# Side-chain substitutions in a nanobody against the acyl carrier protein AcpXL

The starting design is a 115-residue nanobody modelled against a largely helical surface of the acyl carrier protein AcpXL from Pseudomonadota. All structures and outcomes here are computed predictions, and experiments might show something different.

Target sequence: MSTTFDKVAKIIADTSEIDIDTITPESHTIDDLGIDSLDFLDIVFAIDKEFGIKVPLEKWTQEVNDGKASTDDYFVMKNLCAKIDALVAAKTA

Starting nanobody: QLQLVESGGGLVQAGGSMRLSCAASRNIEAYVMGWHRQAPGKQRELVAKIVRDLIVYADSVKGRFTISRDNTKNTVYLQMNSLKVEDTAVYYCAAGRGLFRFDYWGQGTQVTVSS

Computed backbone of the complex, before any changes:
């Protein structure tokens, strides 16, 4: 049974041609992995499909731009996966 | 090198409308494009940004401003409606490859909103 981390890491590797072995829970999907904005949008779309959710990327981005959150809060792998899990849980509640 | 040139600024009365344009020296399809503004004595702040389907606005301009792009003309626009005196600032066009960093900047265009 794949964890959320395993599924998201595979999506990133498949979309961006990043070696999956370099992805860790501490990896920053924007800063550390070198994922450009277009690939990142494709990754988010694939996450939506895989988990049956809608990642609120506009809201997350606005909160970072407004200084209400850091990029780490949403885009470090462990935090991203926790947010995905929360979105899945909220959908099935 | 990506070069950005703003145009369309000027004087407008409060409640009025204005459209800014930003001409880029090459294709902008792969870039995050944004508008920032800096009022006297204040820090420069993001107004709006756009990459593909993702559009993000500052809370202060939501519902009044619209960013758009025309990739065939390498141009980004900022339509500003219901202008307020508080919108008075120098407006800068910016571009970057990452979602949160802008590497290329125009020289800015002054927008002055009078009451």
């Amino acid at each position: 049974m794949s964890t959320t981390f395993d599924k998201v890491a595979k999506i990133i590797a498949d979309t961006s041609e990043i070696d999956i072995d370099t992805i860790t829970p501490e990896s920053h999907t924007i800063d550390d992995l070198g994922i450009d904005s277009l690939d990142f949008l494709d990754i988010v779309f694939a996450i939506d499909k895989e988990f049956g959710i809608k990642v609120p990327l506009e809201k997350w981005t606005q909160e970072v731009n407004d200084g209400k959150a850091s990029t780490d809060d949403y885009f470090v792998m462990k935090n991203l996966c926790a947010k995905i899990d929360a979105l899945v849980a909220a959908k099935t509640a | 090198q990506l070069q950005l040139v703003e145009s369309g600024g000027g004087l407008v009365q409060a409640g009025g409308s204005m459209r800014l344009s930003c001409a880029a020296s090459r294709n902008i399809e792969a870039y995050v494009m944004g508008w920032h503004r800096q009022a006297p004595g204040k820090q420069r702040e993001l107004v709006a940004k756009i990459v593909r389907d993702l559009i993000v606005y500052a809370d202060s301009v939501k519902g009044r401003f619209t960013i758009s792009r025309d990739n065939t003309k390498n141009t980004v626009y900022l339509q500003m409606n219901s202008l307020k005196v508080e919108d008075t600032a120098v407006y800068y066009c910016a571009a970057g490859r990452g979602l949160f960093r802008f590497d290329y900047w125009g020289q800015g265009t002054q927008v002055t909103v009078s009451s």

Numbering runs sequentially along each chain and follows no antibody scheme. In the binder's CDR2, Val51, Arg52 and Leu54 gather around target Leu41, while Val56 lies against target Thr61 and Gln62. In CDR3, Arg97 hydrogen-bonds through its backbone to target Ser37, and Phe100 occupies a mostly nonpolar patch. Framework residues add contacts with target Gln62, Asn65 and Lys68.

Each design below is built from, and compared with, the best-ranked design so far, called the parent.

## 1. Positions 52 and 57

Changing Arg52 to His and Tyr57 to Arg gives a design that ranks far worse. In the parent, Arg52 lies against target Leu38 and Leu41 and forms a salt bridge with Asp42, whereas Tyr57 only grazes target Gln62. The variant cannot be placed reliably. Histidine, shorter and mostly uncharged, probably cannot keep the bridge, although either substitution could be responsible.

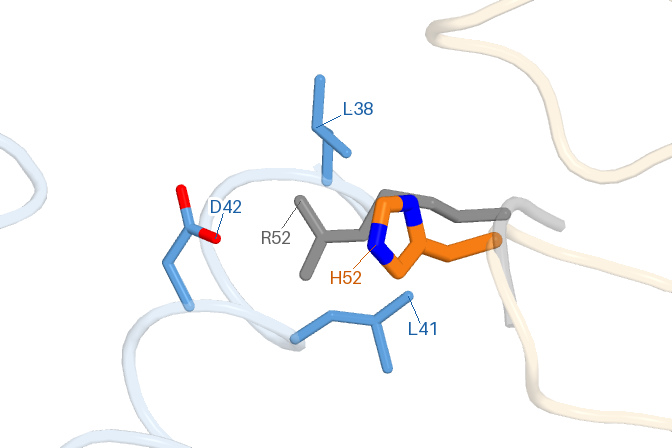
Arg52 to His beside target Leu38, Leu41 and Asp42, with the old side chain gray, the new one orange and target residues blue. Throughout, dashed lines are the polar contacts of just the one model drawn; the discussion ignores those that don't recur across predictions.

## 2. Positions 32 and 100

With Val32 to Leu and Phe100 to Val, the design ranks far worse. Val32 in CDR1 scarcely reaches target Ser37, but the Phe100 ring contacts target Ile30, Thr61, Val64, Thr71 and Phe75. No dependable complex is predicted. Valine seems too small for that patch, though Leu32 may also contribute.

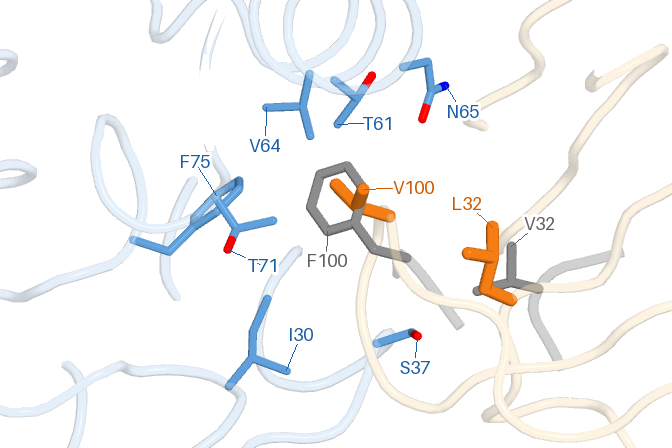
Phe100 to Val and Val32 to Leu, with target residues including Ile30, Ser37, Val64 and Phe75.

## 3. Positions 49, 56 and 97

The combination of Lys49 to His, Val56 to Asn and Arg97 to Lys ranks better and becomes the parent. His49 preserves the hydrogen bond to target Asn65, and Lys97 the backbone bonds to target Ser37. Asn56 stays against target Thr61 and hydrogen-bonds to Gln62 and the Glu58 backbone. Meanwhile, binder Asp59 and Lys62 lose their bonds to target Gln62, and Asp59 its salt bridge with target Lys68. The gain cannot be assigned to any one substitution.

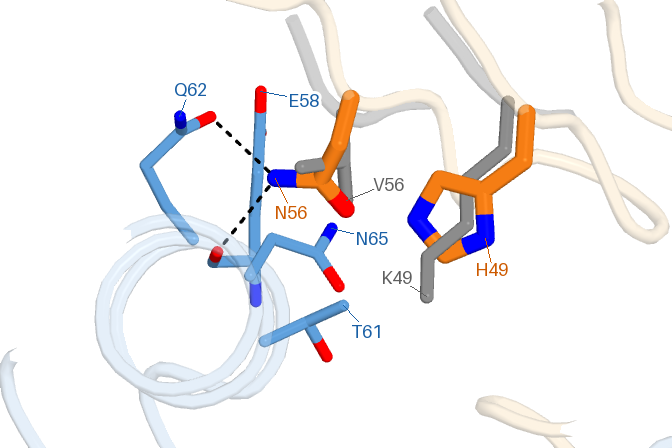
Val56 to Asn and Lys49 to His near target Glu58, Thr61, Gln62 and Asn65.

## 4. Positions 52 and 54

Arg52 to Lys, paired with Leu54 to Thr, ranks far worse. The parent's Leu54 rests on target Leu57 and Glu58, and its Arg52 bridges to target Asp42; the variant's placement is uncertain. Lysine keeps the charge but lacks arginine's broad hydrogen-bonding tip, while threonine is shorter and more polar than leucine. Either difference could unsettle CDR2.

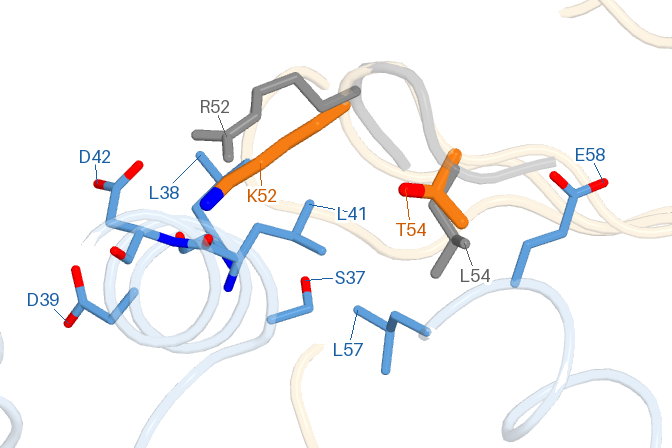
Arg52 to Lys and Leu54 to Thr, overlaid on the parent's pose near target Leu38, Leu41, Asp42 and Leu57.

## 5. Positions 29, 56 and 100

A design carrying Glu29 to Tyr, Asn56 to Trp and Phe100 to Trp ranks far worse. Tyr29 settles against target Leu38, and Trp100 keeps the old ring's contacts while hydrogen-bonding to target Asn65. Trp56 meets target Gln62 and Asn65 but gives up Glu58 and Thr61. Binder Leu46 also leaves target Asn65, and binder Tyr57 loses a backbone bond to target Gln62. The bulky rings may displace more useful interactions than they supply.

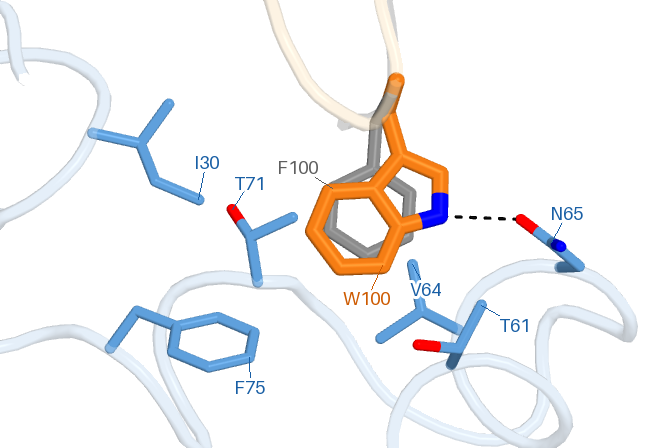
Phe100 to Trp among target Ile30, Thr61, Val64, Asn65, Thr71 and Phe75.

## 6. Position 56

Returning Asn56 to Val ranks better, and this design is carried forward. Valine sits against target Glu58, Thr61 and Gln62, and binder Leu99 gains contact with target Thr61. The asparagine's hydrogen bonds disappear, as does the bond from binder Tyr57 to target Gln62. A compact nonpolar group may suit the carbon-bearing parts of these residues better than an amide, which must shed water to bond.

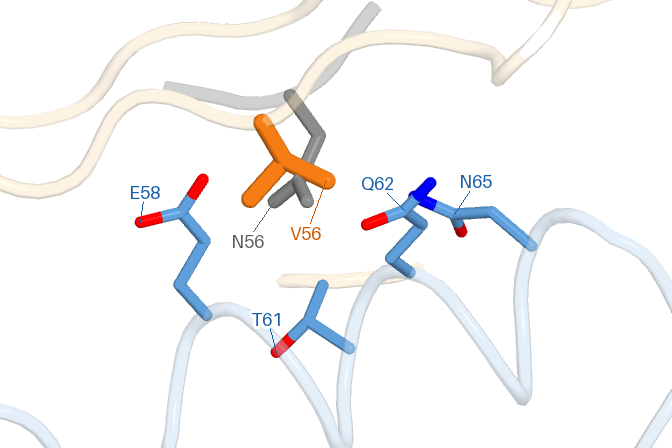
Asn56 to Val against target Glu58, Thr61, Gln62 and Asn65.

## 7. Positions 32 and 101

Together, Val32 to Asp and Arg101 to Ser rank better, giving a new parent. Position 32 still only brushes target Ser37, and position 101 has no lasting contact before or after. The changes appear nearby: binder Val51 now meets target Ser37, and binder Gly98 and Leu99 form backbone hydrogen bonds to it, while Leu99 leaves target Thr61. The pair may act indirectly, by adjusting how CDR3 sits.

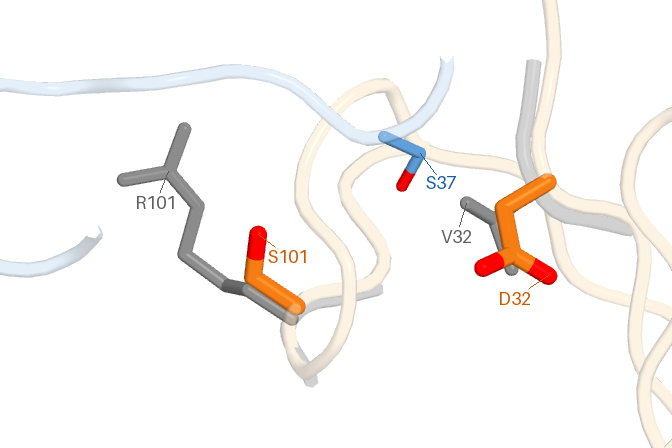
Val32 to Asp and Arg101 to Ser, shown with target Ser37.

## 8. Positions 54, 56 and 97

After Leu54 to Lys, Val56 to Leu and Lys97 to Ser, the design ranks far worse. No reliable arrangement emerges. In the parent, Leu54 covers target Leu41, Leu57 and Glu58, so lysine would bring a charge beside two leucines, plausibly a cost despite the nearby glutamate. Leu56 might crowd target Thr61 and Gln62, and Ser97 could alter the loop at target Ser37.

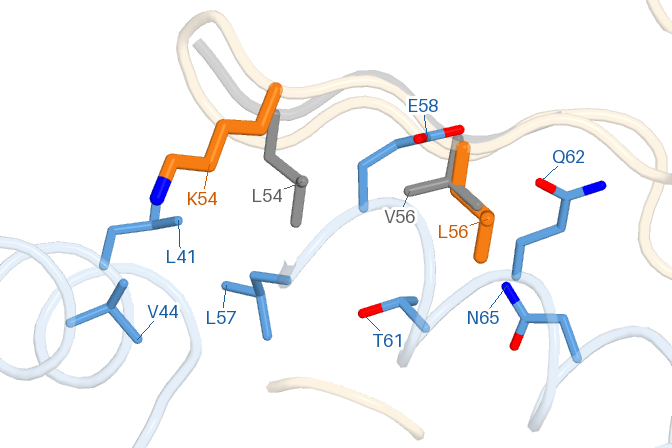
Leu54 to Lys and Val56 to Leu, overlaid on the parent's pose near target Leu41, Leu57, Glu58 and Thr61.

## 9. Positions 52 and 100

Combining Arg52 to Ser with Phe100 to Ile ranks far worse. The complex has no well-defined geometry, so any explanation rests on the parent's contacts. Serine cannot reproduce the salt bridge with target Asp42, and isoleucine probably covers less of the patch between target Ile30 and Phe75.

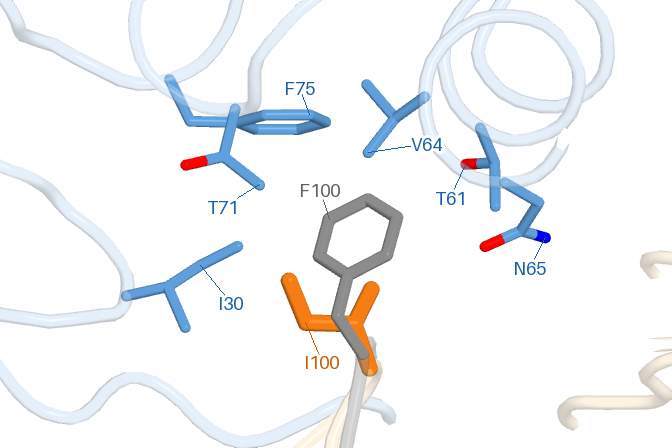
Phe100 to Ile, superimposed on the parent's pose beside target Ile30, Val64, Thr71 and Phe75.

## 10. Position 54

On its own, Leu54 to Ile ranks far worse. Isoleucine still touches target Leu41 and Glu58 but no longer reaches Leu57. Elsewhere, binder Val51 parts from target Ser37, Asp59 loses a backbone bond to target Asp66, and Lys62 loses a salt bridge with target Glu58. The two side chains are isomers, so shape is the likely cause: branching closer to the backbone appears to spoil the fit.

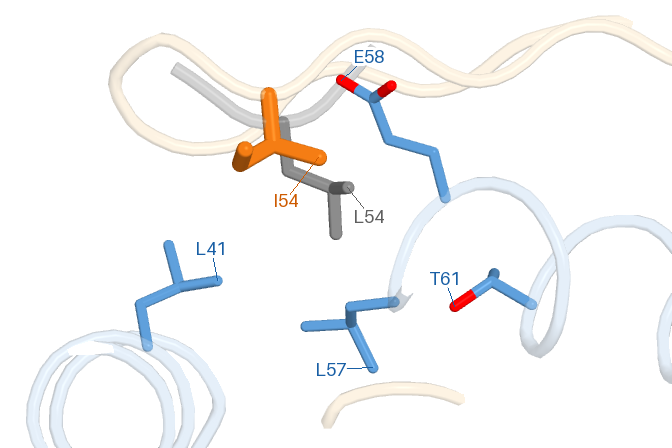
Leu54 to Ile beside target Leu41, Leu57, Glu58 and Thr61.

## 11. Positions 30 and 97

With binder Ala30 to Ser and Lys97 to Arg, the design ranks about the same, and the parent is retained. Ser30, like alanine, only skims target Leu38. Arg97 makes the same backbone bonds to target Ser37 as lysine, which may explain why either side chain serves.

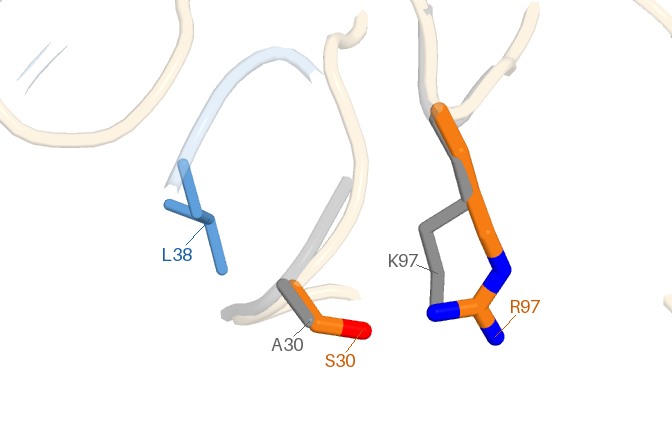
Lys97 to Arg and Ala30 to Ser, shown with target Leu38.

## 12. Positions 52, 54 and 57

Substituting Arg52 to Leu, Leu54 to His and Tyr57 to Thr produces a design that ranks far worse. Its position on the target is unresolved. Leucine cannot pair with target Asp42, and histidine would put a polar ring against target Leu41 and Leu57. Both are plausible costs, while the effect of replacing the peripheral Tyr57 is unknown.

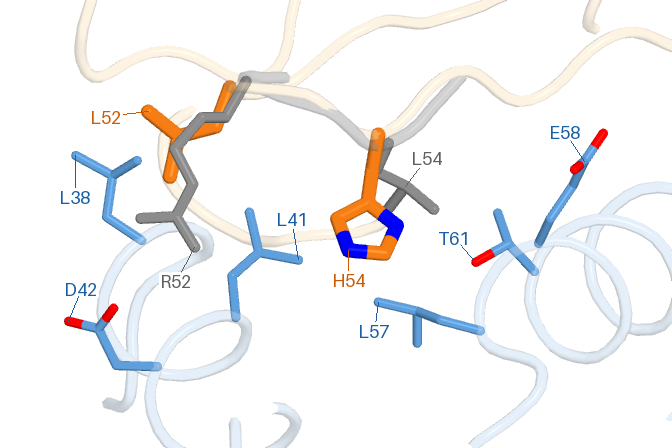
Leu54 to His and Arg52 to Leu near target Leu38, Leu41, Asp42 and Leu57.

## 13. Position 52

The single substitution Arg52 to Met ranks worse. Methionine maintains contact with target Leu38 and Leu41, but the salt bridge with Asp42 is gone. This suggests that arginine has two roles: its carbon chain covers the leucines, and its charged tip adds something a nonpolar replacement cannot.

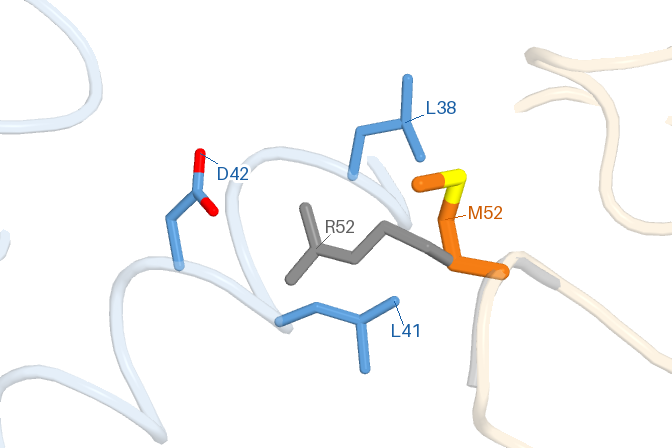
Arg52 to Met beside target Leu38, Leu41 and Asp42.

## 14. Positions 54, 97 and 100

Leu54 to Asn, Lys97 to Met and Phe100 to Gly together rank far worse. The prediction settles on no trustworthy complex. Asparagine brings a polar amide to target Leu41 and Leu57, and glycine leaves no side chain for target Val64 and Phe75, so both nonpolar patches probably suffer. Met97 could in principle keep the backbone bonds to target Ser37.

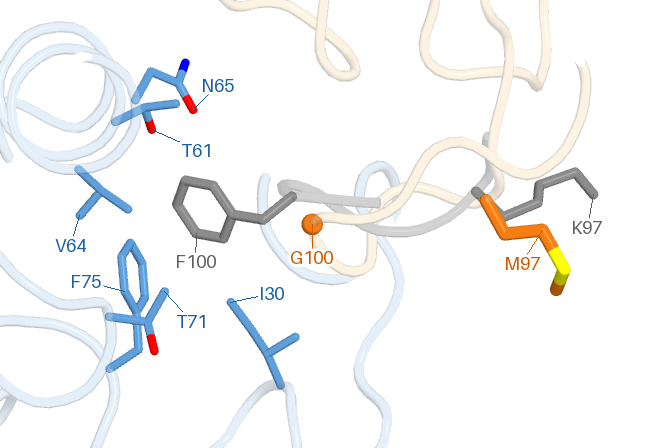
Phe100 to Gly and Lys97 to Met, overlaid on the parent's pose with target Ile30, Val64, Thr71 and Phe75.

## 15. Positions 54 and 100

When Leu54 to Ile is joined by Phe100 to Tyr, the design ranks far worse. Ile54 alone is already very costly in design 10, but here even the placement is doubtful. Tyrosine's hydroxyl may be awkward near target Ile30, Val64 and Phe75, although its separate effect is untested.

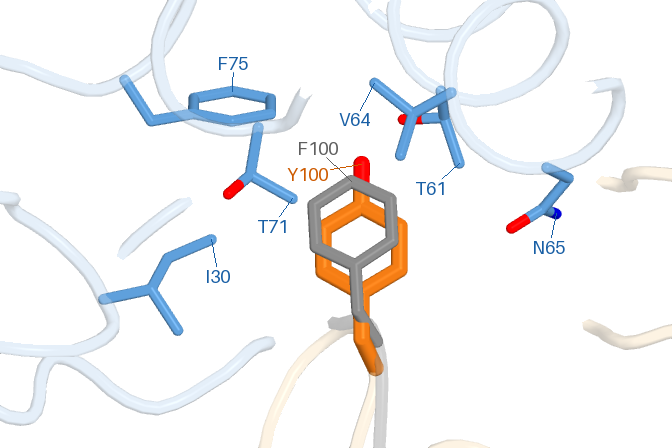
Phe100 to Tyr among target Ile30, Thr61, Val64, Asn65, Thr71 and Phe75.

## 16. Positions 56 and 99

The design with Val56 to Thr and Leu99 to Phe ranks worse. Thr56 keeps target Glu58 and Thr61 but loses Gln62. Phe99 retains its backbone bond, yet moves from target Ile30 and Phe75 to Ser37, Phe40 and Leu57. Binder Phe100 gains contact with target Asn65, while binder His49, Val51 and Lys62 lose their links to target Asn65, Ser37 and Glu58, respectively. The rearrangement apparently costs more than it returns.

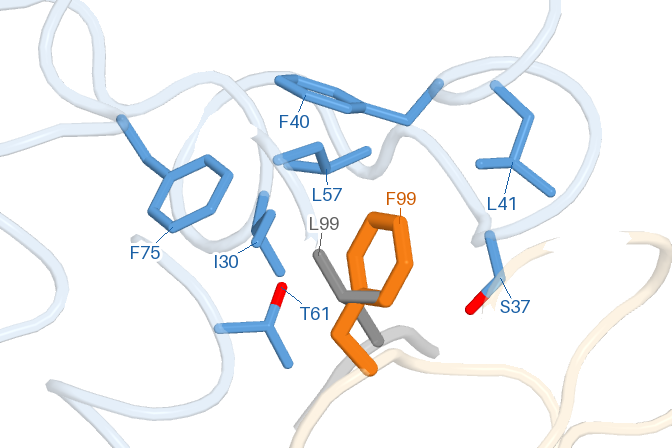
Leu99 to Phe with target residues including Ile30, Ser37, Phe40, Leu57 and Phe75.

## 17. Position 100

Made alone, Phe100 to Val ranks worse. Valine reaches target Val64 and Thr71 but not Ile30, Thr61 or Phe75, consistent with an underfilled patch. Binder His49, Val51 and Asp59 also lose interactions with target Asn65, Ser37 and Asp66, respectively. The decline is milder than in design 2, which has a different parent and also carries Leu32.

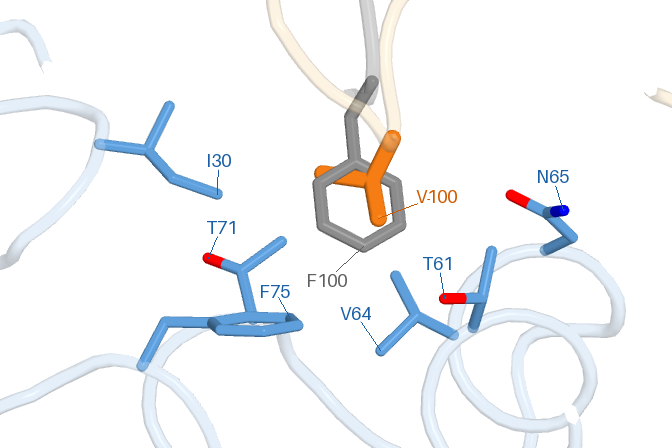
Phe100 to Val facing target Ile30, Thr61, Val64, Asn65, Thr71 and Phe75.

## 18. Positions 51 and 98

Pairing Val51 to Met with Gly98 to Thr ranks worse. Met51 contacts target Ser37 and Leu41, just as valine does. Thr98 leans on target Asp36 but loses the backbone hydrogen bond to Ser37. Glycine may permit a loop shape that threonine resists, though a cost from the larger methionine cannot be excluded.

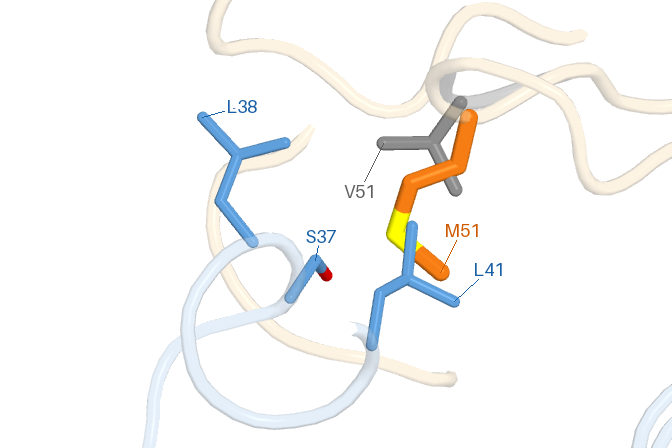
Val51 to Met beside target Ser37, Leu38 and Leu41.

## What the predictions favor

Design 7 is the best overall and ranks far better than the start, with a confidently predicted interface. It carries Val32 to Asp, Lys49 to His, Arg97 to Lys and Arg101 to Ser.

Final nanobody: QLQLVESGGGLVQAGGSMRLSCAASRNIEAYDMGWHRQAPGKQRELVAHIVRDLIVYADSVKGRFTISRDNTKNTVYLQMNSLKVEDTAVYYCAAGKGLFSFDYWGQGTQVTVSS

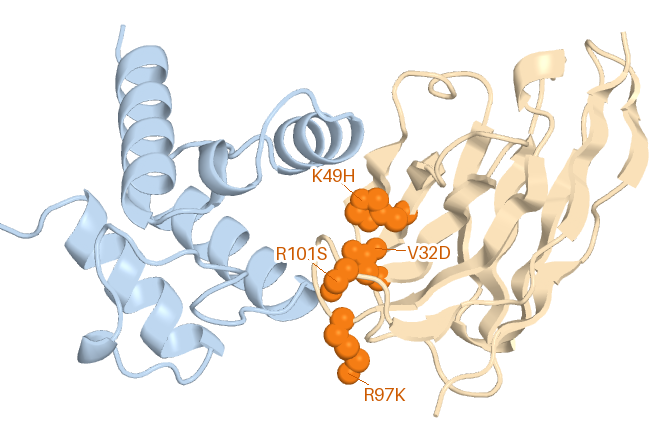
The final complex, with the target pale blue, the binder pale orange and side chains that differ from the start as orange spheres.

The clearest preferences come from single substitutions in the binder. The predictions favor arginine at 52, covering target Leu38 and Leu41 while pairing with Asp42, and leucine at 54, spanning target Leu41 and Leu57. They favor a small nonpolar valine at 56 against target Thr61, and phenylalanine at 100 across target Ile30, Val64 and Phe75.

Combined substitutions give more tentative guidance. They support a CDR3 whose backbone bonds to target Ser37, with lysine or arginine at 97 followed by Gly98 and Leu99. Binder Asp32 and Ser101 are favored as a pair, and His49 maintains the hydrogen bond to target Asn65.

The changes to avoid are removing the charge at 52, altering the branching at 54, shrinking the side chain at 100 and introducing several bulky rings at once. Against this surface, predicted binding appears to depend on close shape matching, and additional hydrogen bonds do not by themselves make a better design.